# Fitting an antibody Fv to a bacterial multi-ubiquitin domain protein

The target is a bacterial multi-ubiquitin domain-containing protein, possibly just one domain of it.

Target sequence: MANTTVCTMVINGKKVLHVPDGTTVADARTHLKPVVGNDQFLVEDPTAGTKLLKESDRLKAGQQYWTVPQIVKG

Starting Fv: VH: QVQLQQSGPGLVKPSQTLSLTCAISGDSVSSEVALWNWIRQSPSRGLEWLGRIDAYDDEINDYALSVKSRITINPDTSKNQFSLQLNSVTPEDTAVYYCARWDLELLFFKDIWGQGTLVTVSS VL: DIQMTQSPSSLSASVGDRVTITCRASQTIKNYLAWYQQKPGKAPKLLIYAASKLQSGVPSRFSGSGSGTDFTLTISSLQPEDFATYYCQQWDSLYTFGQGTKVEIK

The two are predicted to dock like this:
């Protein structure tokens, strides 16, 4: 019986990936380095709106996550 | 079960183009979770990653700096395969060439390689 | 370009020995390091990723440690099937392999 729940993450509006519940942003970045690089991780909070995640934050099943490129001033 | 089967000529003359294909069974080349890679191995250079493509989203394609000006990797969805083309080869390009699938999801992380193809670049 | 240097280039050991192979990166690669095993005539096989995480199906006698620039692969009790060449590989910036460590069984 599968007892692992997963978090859905939308990579730059295009790719949909699943990572285990409780995965830290840092661990997700480690595995997904080719597709996320240094991109920012975001979550939609029903009460507070869009939040920027830090590397130590854990992803939770039932929340929607996505990435956006870091803004680099030229 | 995903399997990768390589094909292509084993002898190429200098200045010509090296061409190999990697046929995929048990998965789609357009898989949302797969990156498709070419790696080569020679006694003088060891293992050397050449490049990767994402047939779903080509913005994350990337190539090793040493071959970037000469390499092309293309998916073929109708044949469910991907290819390597390396232009203007020299004897230094003699190697065993491998295709490989890298999985992007933590639950399904696995590393699948083709059988390898020895390509000799010689007059 | 990130250079990966393995040590030793080869070693001989007996069944049951503890074997240690090291890998050094020319700059910090955090934990973006994998270890591969390759037997003659075969493609490399992933053993360890993210410096210390054991790939599914790999025996628990294999372990990885380290972060930053210095990494270690340990085989706690060498078995006859562990005769192979071992490679480290970084993926912090592009992908670079070490030159390999050949493990021979006495």
């Amino acid at each position: 019986m599968a007892n692992t729940t997963v978090c859905t993450m939308v990579i730059n509006g295009k790719k949909v990936l699943h990572v285990p519940d409780g995965t830290t942003v840092a661990d997700a970045r480690t595995h997904l380095k080719p597709v996320v690089g240094n991109d920012q991780f975001l979550v939609e909070d029903p009460t507070a709106g869009t939040k920027l995640l830090k590397e130590s934050d854990r992803l939770k099943a039932g929340q929607q996550y996505w990435t956006v490129p870091q803004i680099v001033k030229g | 079960q995903v399997q990768l089967q390589q094909s292509g000529p084993g002898l190429v003359k200098p200045s010509q183009t090296l061409s190999l294909t990697c046929a995929i069974s048990g998965d789609s080349v357009s898989s949302e979770v797969a990156l498709w890679n070419w790696i080569r191995q020679s006694p003088s250079r060891g293992l050397e990653w050449l490049g990767r493509i994402d047939a779903y989203d080509d913005e994350i394609n990337d190539y090793a700096l040493s071959v970037k000006s000469r390499i092309t990797i293309n998916p073929d969805t109708s044949k469910n395969q991907f290819s390597l083309q390396l232009n203007s080869v020299t004897p230094e390009d003699t190697a065993v060439y491998y295709c490989a699938r890298w999985d992007l999801e933590l639950l399904f992380f696995k590393d699948i390689w083709g059988q390898g193809t020895l390509v000799t670049v010689s007059s | 370009d990130i250079q990966m240097t393995q040590s030793p280039s080869s070693l001989s050991a007996s069944v049951g020995d503890r074997v240690t192979i090291t890998c050094r990166a020319s700059q910090t690669i955090k934990n973006y390091l994998a270890w591969y095993q390759q037997k003659p005539g075969k493609a490399p096989k992933l053993l360890i990723y993210a410096a210390s995480k054991l790939q599914s199906g790999v025996p628990s006698r294999f372990s990885g440690s380290g972060s930053g620039t210095d990494f270690t692969l340990t085989i706690s009790s060498l078995q006859p099937e562990d005769f192979a060449t071992y490679y480290c590989q970084q993926w912090d910036s592009l992908y670079t392999f070490g030159q390999g460590t050949k493990v021979e069984i006495k």

The site spans a strand, Lys14 to Pro20, the loop residue Thr23, and a helical stretch from Asp27 to Val35. Binder residues are marked HC (heavy chain) or LC (light chain) and numbered sequentially along each chain; unmarked residues are the target's. All structures and outcomes here are computed predictions, not measurements. Each trial is compared with the baseline, the best design up to that point.

## HC Asp54→Leu

HC Asp54→Leu brings a predicted loss, and the baseline stands. This CDR-H2 aspartate forms a salt bridge with Lys15, and the variant has no reliable pose. Leucine is similar in size but uncharged, so the missing ion pair is the likely cause.

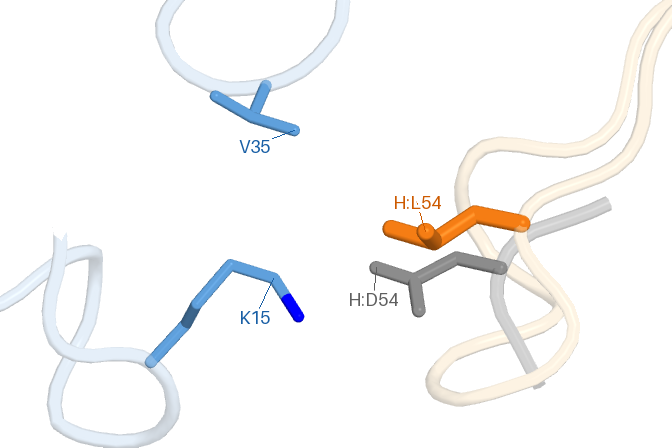
HC Asp54→Leu near Lys15 and Val35, with the old side chain gray, the new one orange and target residues blue. Dashes in these pictures mark polar contacts in a single prediction; some don't hold up in repeat predictions, and the text doesn't count them.

## HC Ile60→Leu and LC Tyr32→Glu

Together, HC Ile60→Leu and LC Tyr32→Glu give a predicted gain and enter the baseline. HC Leu60 rests on Val35 as isoleucine did. In CDR-L1, glutamate keeps the tyrosine's packing against Thr30 and Lys33 and adds a salt bridge to Lys33. That bridge plausibly offsets some lost packing on Pro34, though neither change is tested alone.

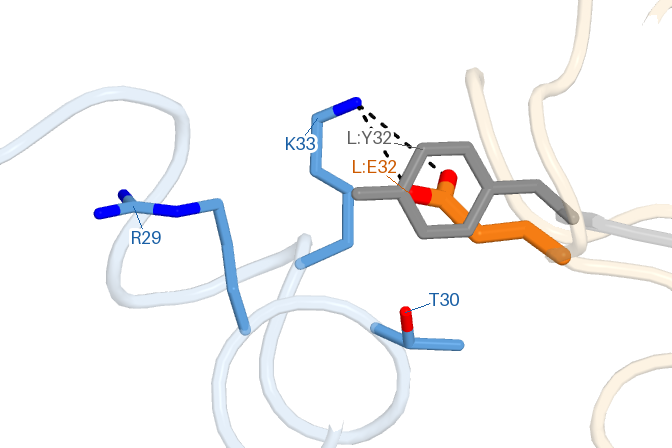
LC Tyr32→Glu beside Thr30 and Lys33.

## HC Glu105→Asp and HC Leu107→Phe

A predicted loss follows HC Glu105→Asp with HC Leu107→Phe, both in CDR-H3, and neither is kept. The shorter acid still hydrogen-bonds to His18 but no longer packs against it or Leu17. Phenylalanine spreads over Val19, Pro20, Thr23, Ala28 and His31, yet gives up leucine's backbone hydrogen bond to His31. Broader contact need not mean a better fit.

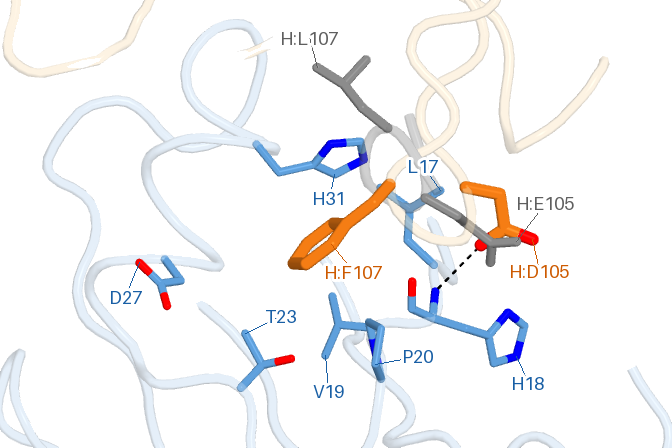
HC Leu107→Phe and HC Glu105→Asp near His18, Pro20 and His31.

## HC Trp102→Asn, HC Leu107→Asn and LC Lys30→Glu

Combining HC Trp102→Asn, HC Leu107→Asn and LC Lys30→Glu causes a large predicted loss, so all are dropped. No dependable pose emerges. The tryptophan lay against Pro34 and the leucine against His31, and small polar amides probably replace that packing poorly. Any benefit from reversing the LC Lys30 charge near Lys33 is hidden.

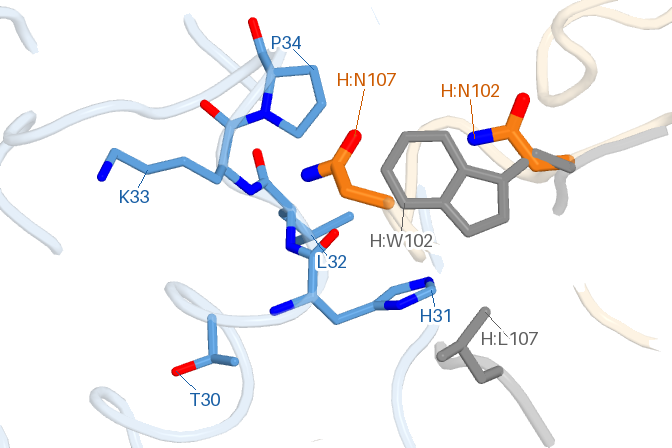
HC Leu107→Asn and HC Trp102→Asn, laid onto the earlier pose near His31 and Pro34.

## HC Val33→Thr, HC Asp58→Pro and HC Leu106→Gly

HC Val33→Thr, HC Asp58→Pro and HC Leu106→Gly yield a predicted gain, and all three carry forward. Threonine keeps valine's contact with Leu17, while HC position 58 has no steady target contact either way. Glycine trades leucine's packing on Val19, Pro20 and His31 for backbone hydrogen bonds to His18 and His31. Losing the side chain may let CDR-H3 settle closer, but credit belongs to the set.

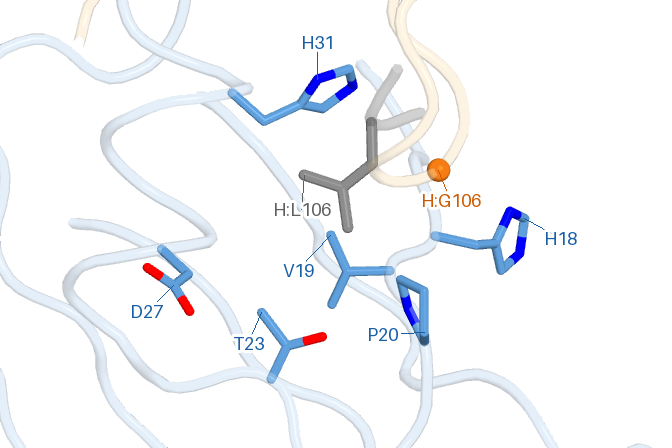
HC Leu106→Gly near His18, Pro20 and His31.

## HC Thr33→Val and HC Leu104→Tyr

With HC Thr33→Val and HC Leu104→Tyr, the predicted loss is large and the baseline stays. The variant finds no convincing pose. HC Leu104 had nestled among Lys15, Leu17 and Val35, where a larger ring with a polar tip may not fit. Earlier designs accommodated valine at HC 33, making tyrosine the likelier cause.

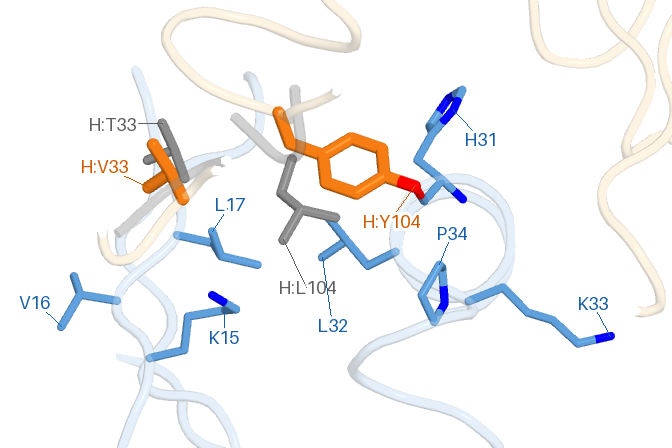
HC Leu104→Tyr and HC Thr33→Val near Lys15, Leu17 and Leu32.

## HC Asp111→Glu

HC Asp111→Glu produces a predicted gain and joins the baseline. Neither acid at this CDR-H3 position steadily touches the target, so contacts do not explain the result.

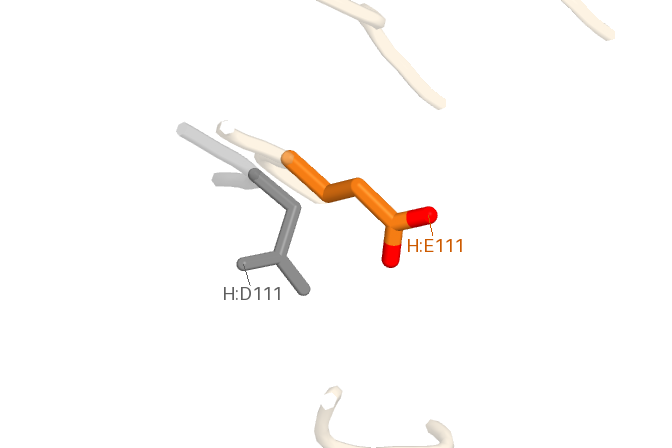
HC Asp111→Glu, with no target residue close enough to draw.

## LC Asp92→Val

LC Asp92→Val is set aside after a predicted loss. The CDR-L3 aspartate forms a salt bridge with Lys33, which valine only grazes. A new bridge from LC Lys53 to Asp27 does not compensate, suggesting that Lys33 favors a second acid alongside LC Glu32.

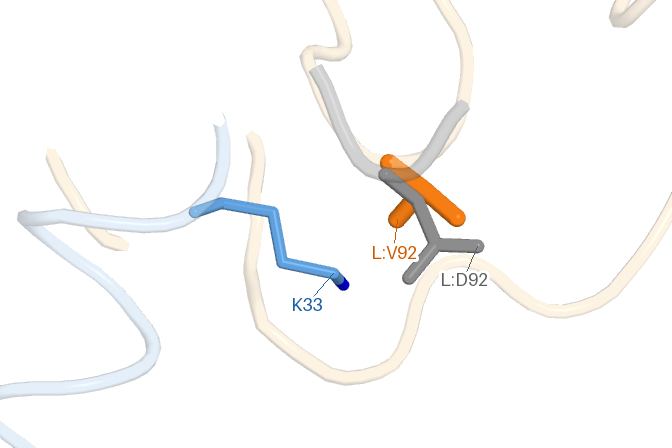
LC Asp92→Val beside Lys33.

## HC Leu107→Ile

For HC Leu107→Ile the outcome is a predicted loss, and leucine stays. Leucine lies against Pro20, Thr23 and His31, whereas isoleucine shifts toward Val6, His18 and Val19, retaining only Pro20. HC Leu104 also loses its backbone hydrogen bond to His31. Branching nearer the backbone seems to reseat the loop.

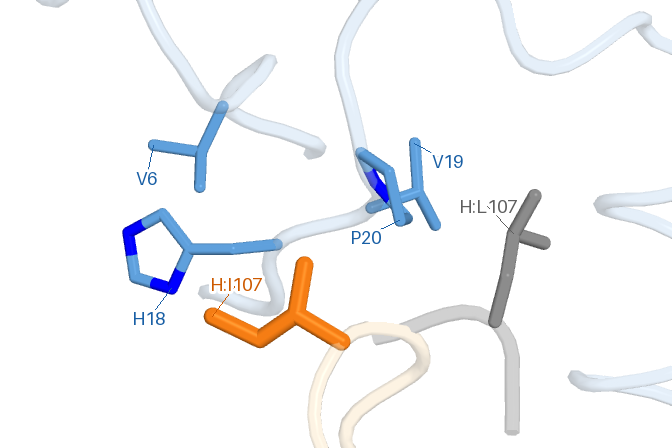
HC Leu107→Ile near Val6, His18, Val19 and Pro20, with the old binder laid onto the new pose.

## HC Gly106→Tyr, HC Leu107→Tyr and LC Glu32→Gln

HC Gly106→Tyr, HC Leu107→Tyr and LC Glu32→Gln incur a large predicted loss and are discarded. The pose becomes uncertain. Two bulky rings may crowd the loop where it met His18 and His31, and neutral glutamine cannot keep the salt bridge to Lys33. Their effects cannot be separated.

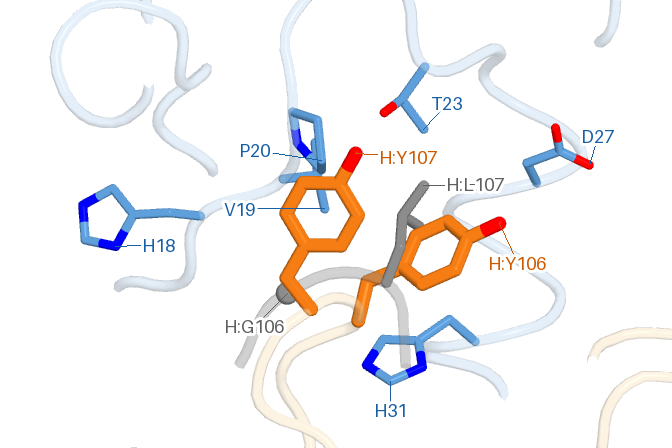
HC Leu107→Tyr and HC Gly106→Tyr, laid onto the earlier pose near His18, Pro20 and His31.

## HC Leu104→Ala, HC Leu107→Val and HC Phe109→Gly

A large predicted loss accompanies HC Leu104→Ala, HC Leu107→Val and HC Phe109→Gly, leaving the baseline in place. Alanine reaches only Leu17, where leucine also met Lys15, Leu32 and Val35. Valine keeps His31 but loses Pro20 and Thr23, and glycine removes a marginal contact with His31. HC Gly106 also loses its bond to His18. The trimmed loop probably leaves the nonpolar surface underfilled.

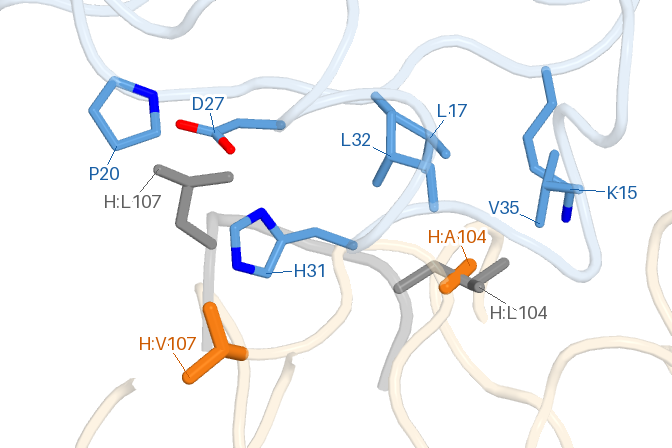
HC Leu104→Ala and HC Leu107→Val near Leu17, Pro20, His31 and Val35.

## HC Leu104→Phe and LC Asp92→Phe

Pairing HC Leu104→Phe with LC Asp92→Phe leads to a predicted loss, and neither is retained. HC Phe104 packs against the same residues as leucine but lacks its backbone hydrogen bond to His31. LC Phe92 exchanges the Lys33 salt bridge for a backbone hydrogen bond. Since removing that acid was already costly, the heavy-chain ring's share is unclear.

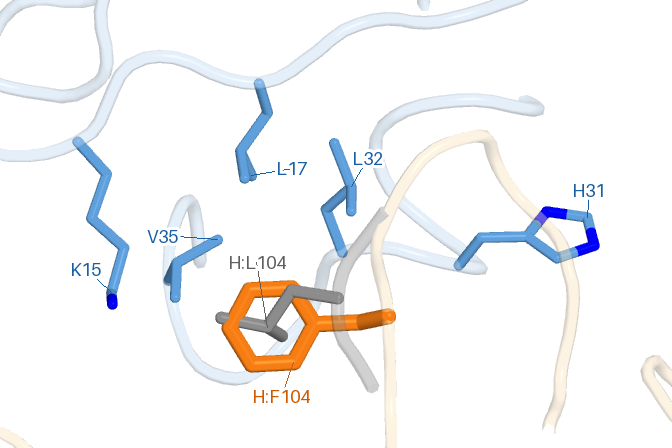
HC Leu104→Phe among Lys15, Leu17, Leu32 and Val35.

## HC Phe109→Ala and LC Lys30→Ser

HC Phe109→Ala and LC Lys30→Ser become part of the baseline with a predicted gain. The phenylalanine only brushed His31, and the lysine held a like charge near Lys33; neither replacement steadily touches the target. LC Asn31 now packs against Thr30, and LC Trp91 against Pro34. Relieved repulsion is a plausible explanation, though it is not isolated.

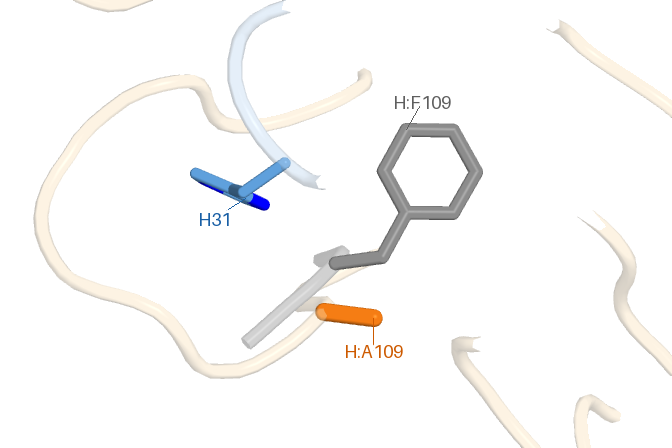
HC Phe109→Ala near His31.

## HC Val29→Ile and HC Ser30→Asn

HC Val29→Ile with HC Ser30→Asn leaves the prediction essentially unchanged, and the baseline holds. These CDR-H1 positions make no lasting target contact before or after.

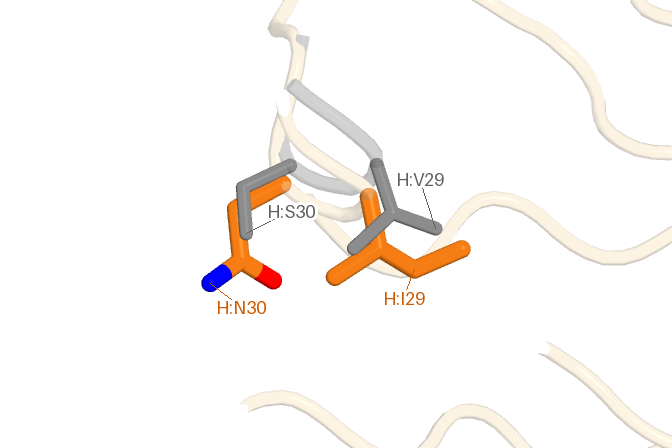
HC Val29→Ile and HC Ser30→Asn, with no target residue near enough to draw.

## HC Lys110→Glu and LC Lys53→Arg

The predicted effect of HC Lys110→Glu and LC Lys53→Arg is about neutral, and they are not adopted. Neither position steadily engages the target in either design, which may be why even a charge reversal is tolerated.

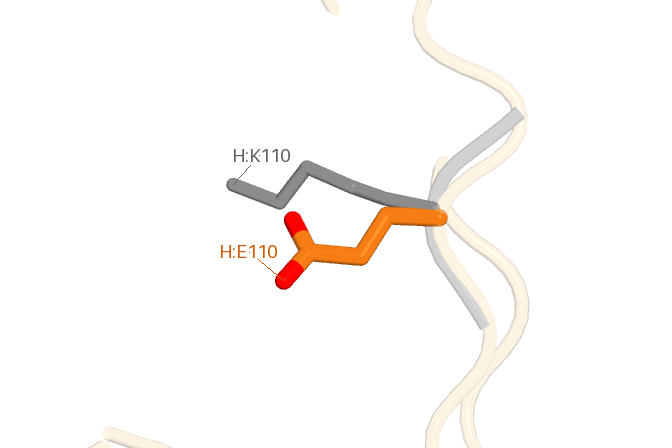
HC Lys110→Glu, with no target residue in drawing range.

## HC Arg52→Phe and LC Glu32→Ser

HC Arg52→Phe plus LC Glu32→Ser results in a predicted loss, so the baseline remains. Phenylalanine packs against Pro34 but cannot donate arginine's hydrogen bond to its backbone. Serine abandons the Lys33 salt bridge and scarcely reaches Thr30. Either missing polar contact could be responsible.

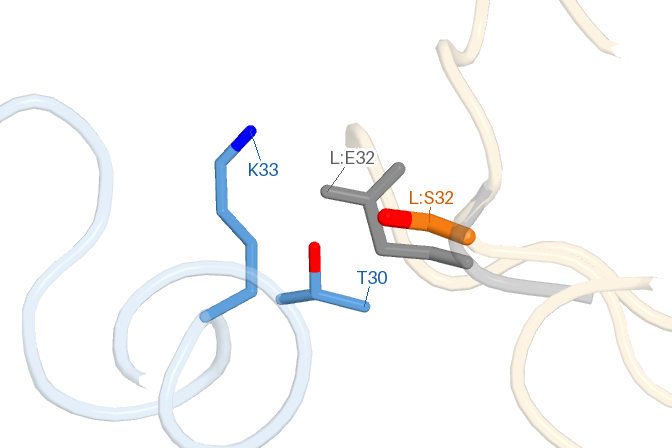
LC Glu32→Ser beside Thr30 and Lys33.

## The resulting design

The best design is the baseline established by HC Phe109→Ala and LC Lys30→Ser. It also carries HC Thr33, Pro58, Leu60, Gly106 and Glu111, and LC Glu32. Its predicted gain over the start is large, although the modelled interface is only moderately confident.

Final Fv: VH: QVQLQQSGPGLVKPSQTLSLTCAISGDSVSSETALWNWIRQSPSRGLEWLGRIDAYDPELNDYALSVKSRITINPDTSKNQFSLQLNSVTPEDTAVYYCARWDLEGLFAKEIWGQGTLVTVSS VL: DIQMTQSPSSLSASVGDRVTITCRASQTISNELAWYQQKPGKAPKLLIYAASKLQSGVPSRFSGSGSGTDFTLTISSLQPEDFATYYCQQWDSLYTFGQGTKVEIK

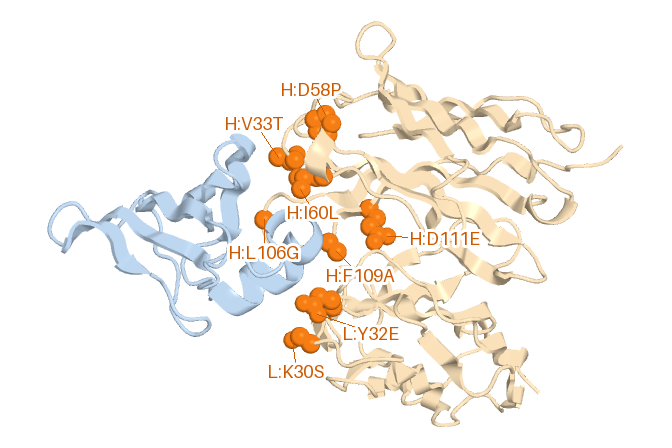
The whole final complex, with the target pale blue, the binder pale orange and side chains that differ from the start as orange spheres.

## What this target wants from a binder

The predictions favor acids facing the target's lysines: HC Asp54 at Lys15, and LC Glu32 and LC Asp92 at Lys33, preferably without a binder lysine nearby.

In CDR-H3 they favor HC Leu104 against Lys15, Leu17, Leu32 and Val35, and HC Leu107 against Pro20, Thr23 and His31. Between them, HC Glu105 hydrogen-bonds to His18, and HC Gly106 offers its backbone to His18 and His31. Around this core, HC Thr33 and HC Leu60 cover Leu17 and Val35, while HC Arg52 and LC Trp91 bond to the backbones of Pro34 and Thr30.

The predictions disfavor neutralizing the lysine-facing acids, or giving either CDR-H3 leucine a smaller, polar or aromatic replacement; even isoleucine falls short at HC 107. The support is clearest for HC Asp54, HC Leu107 and LC Asp92, each changed alone, while the other interface preferences rest on combined changes and modelled contacts.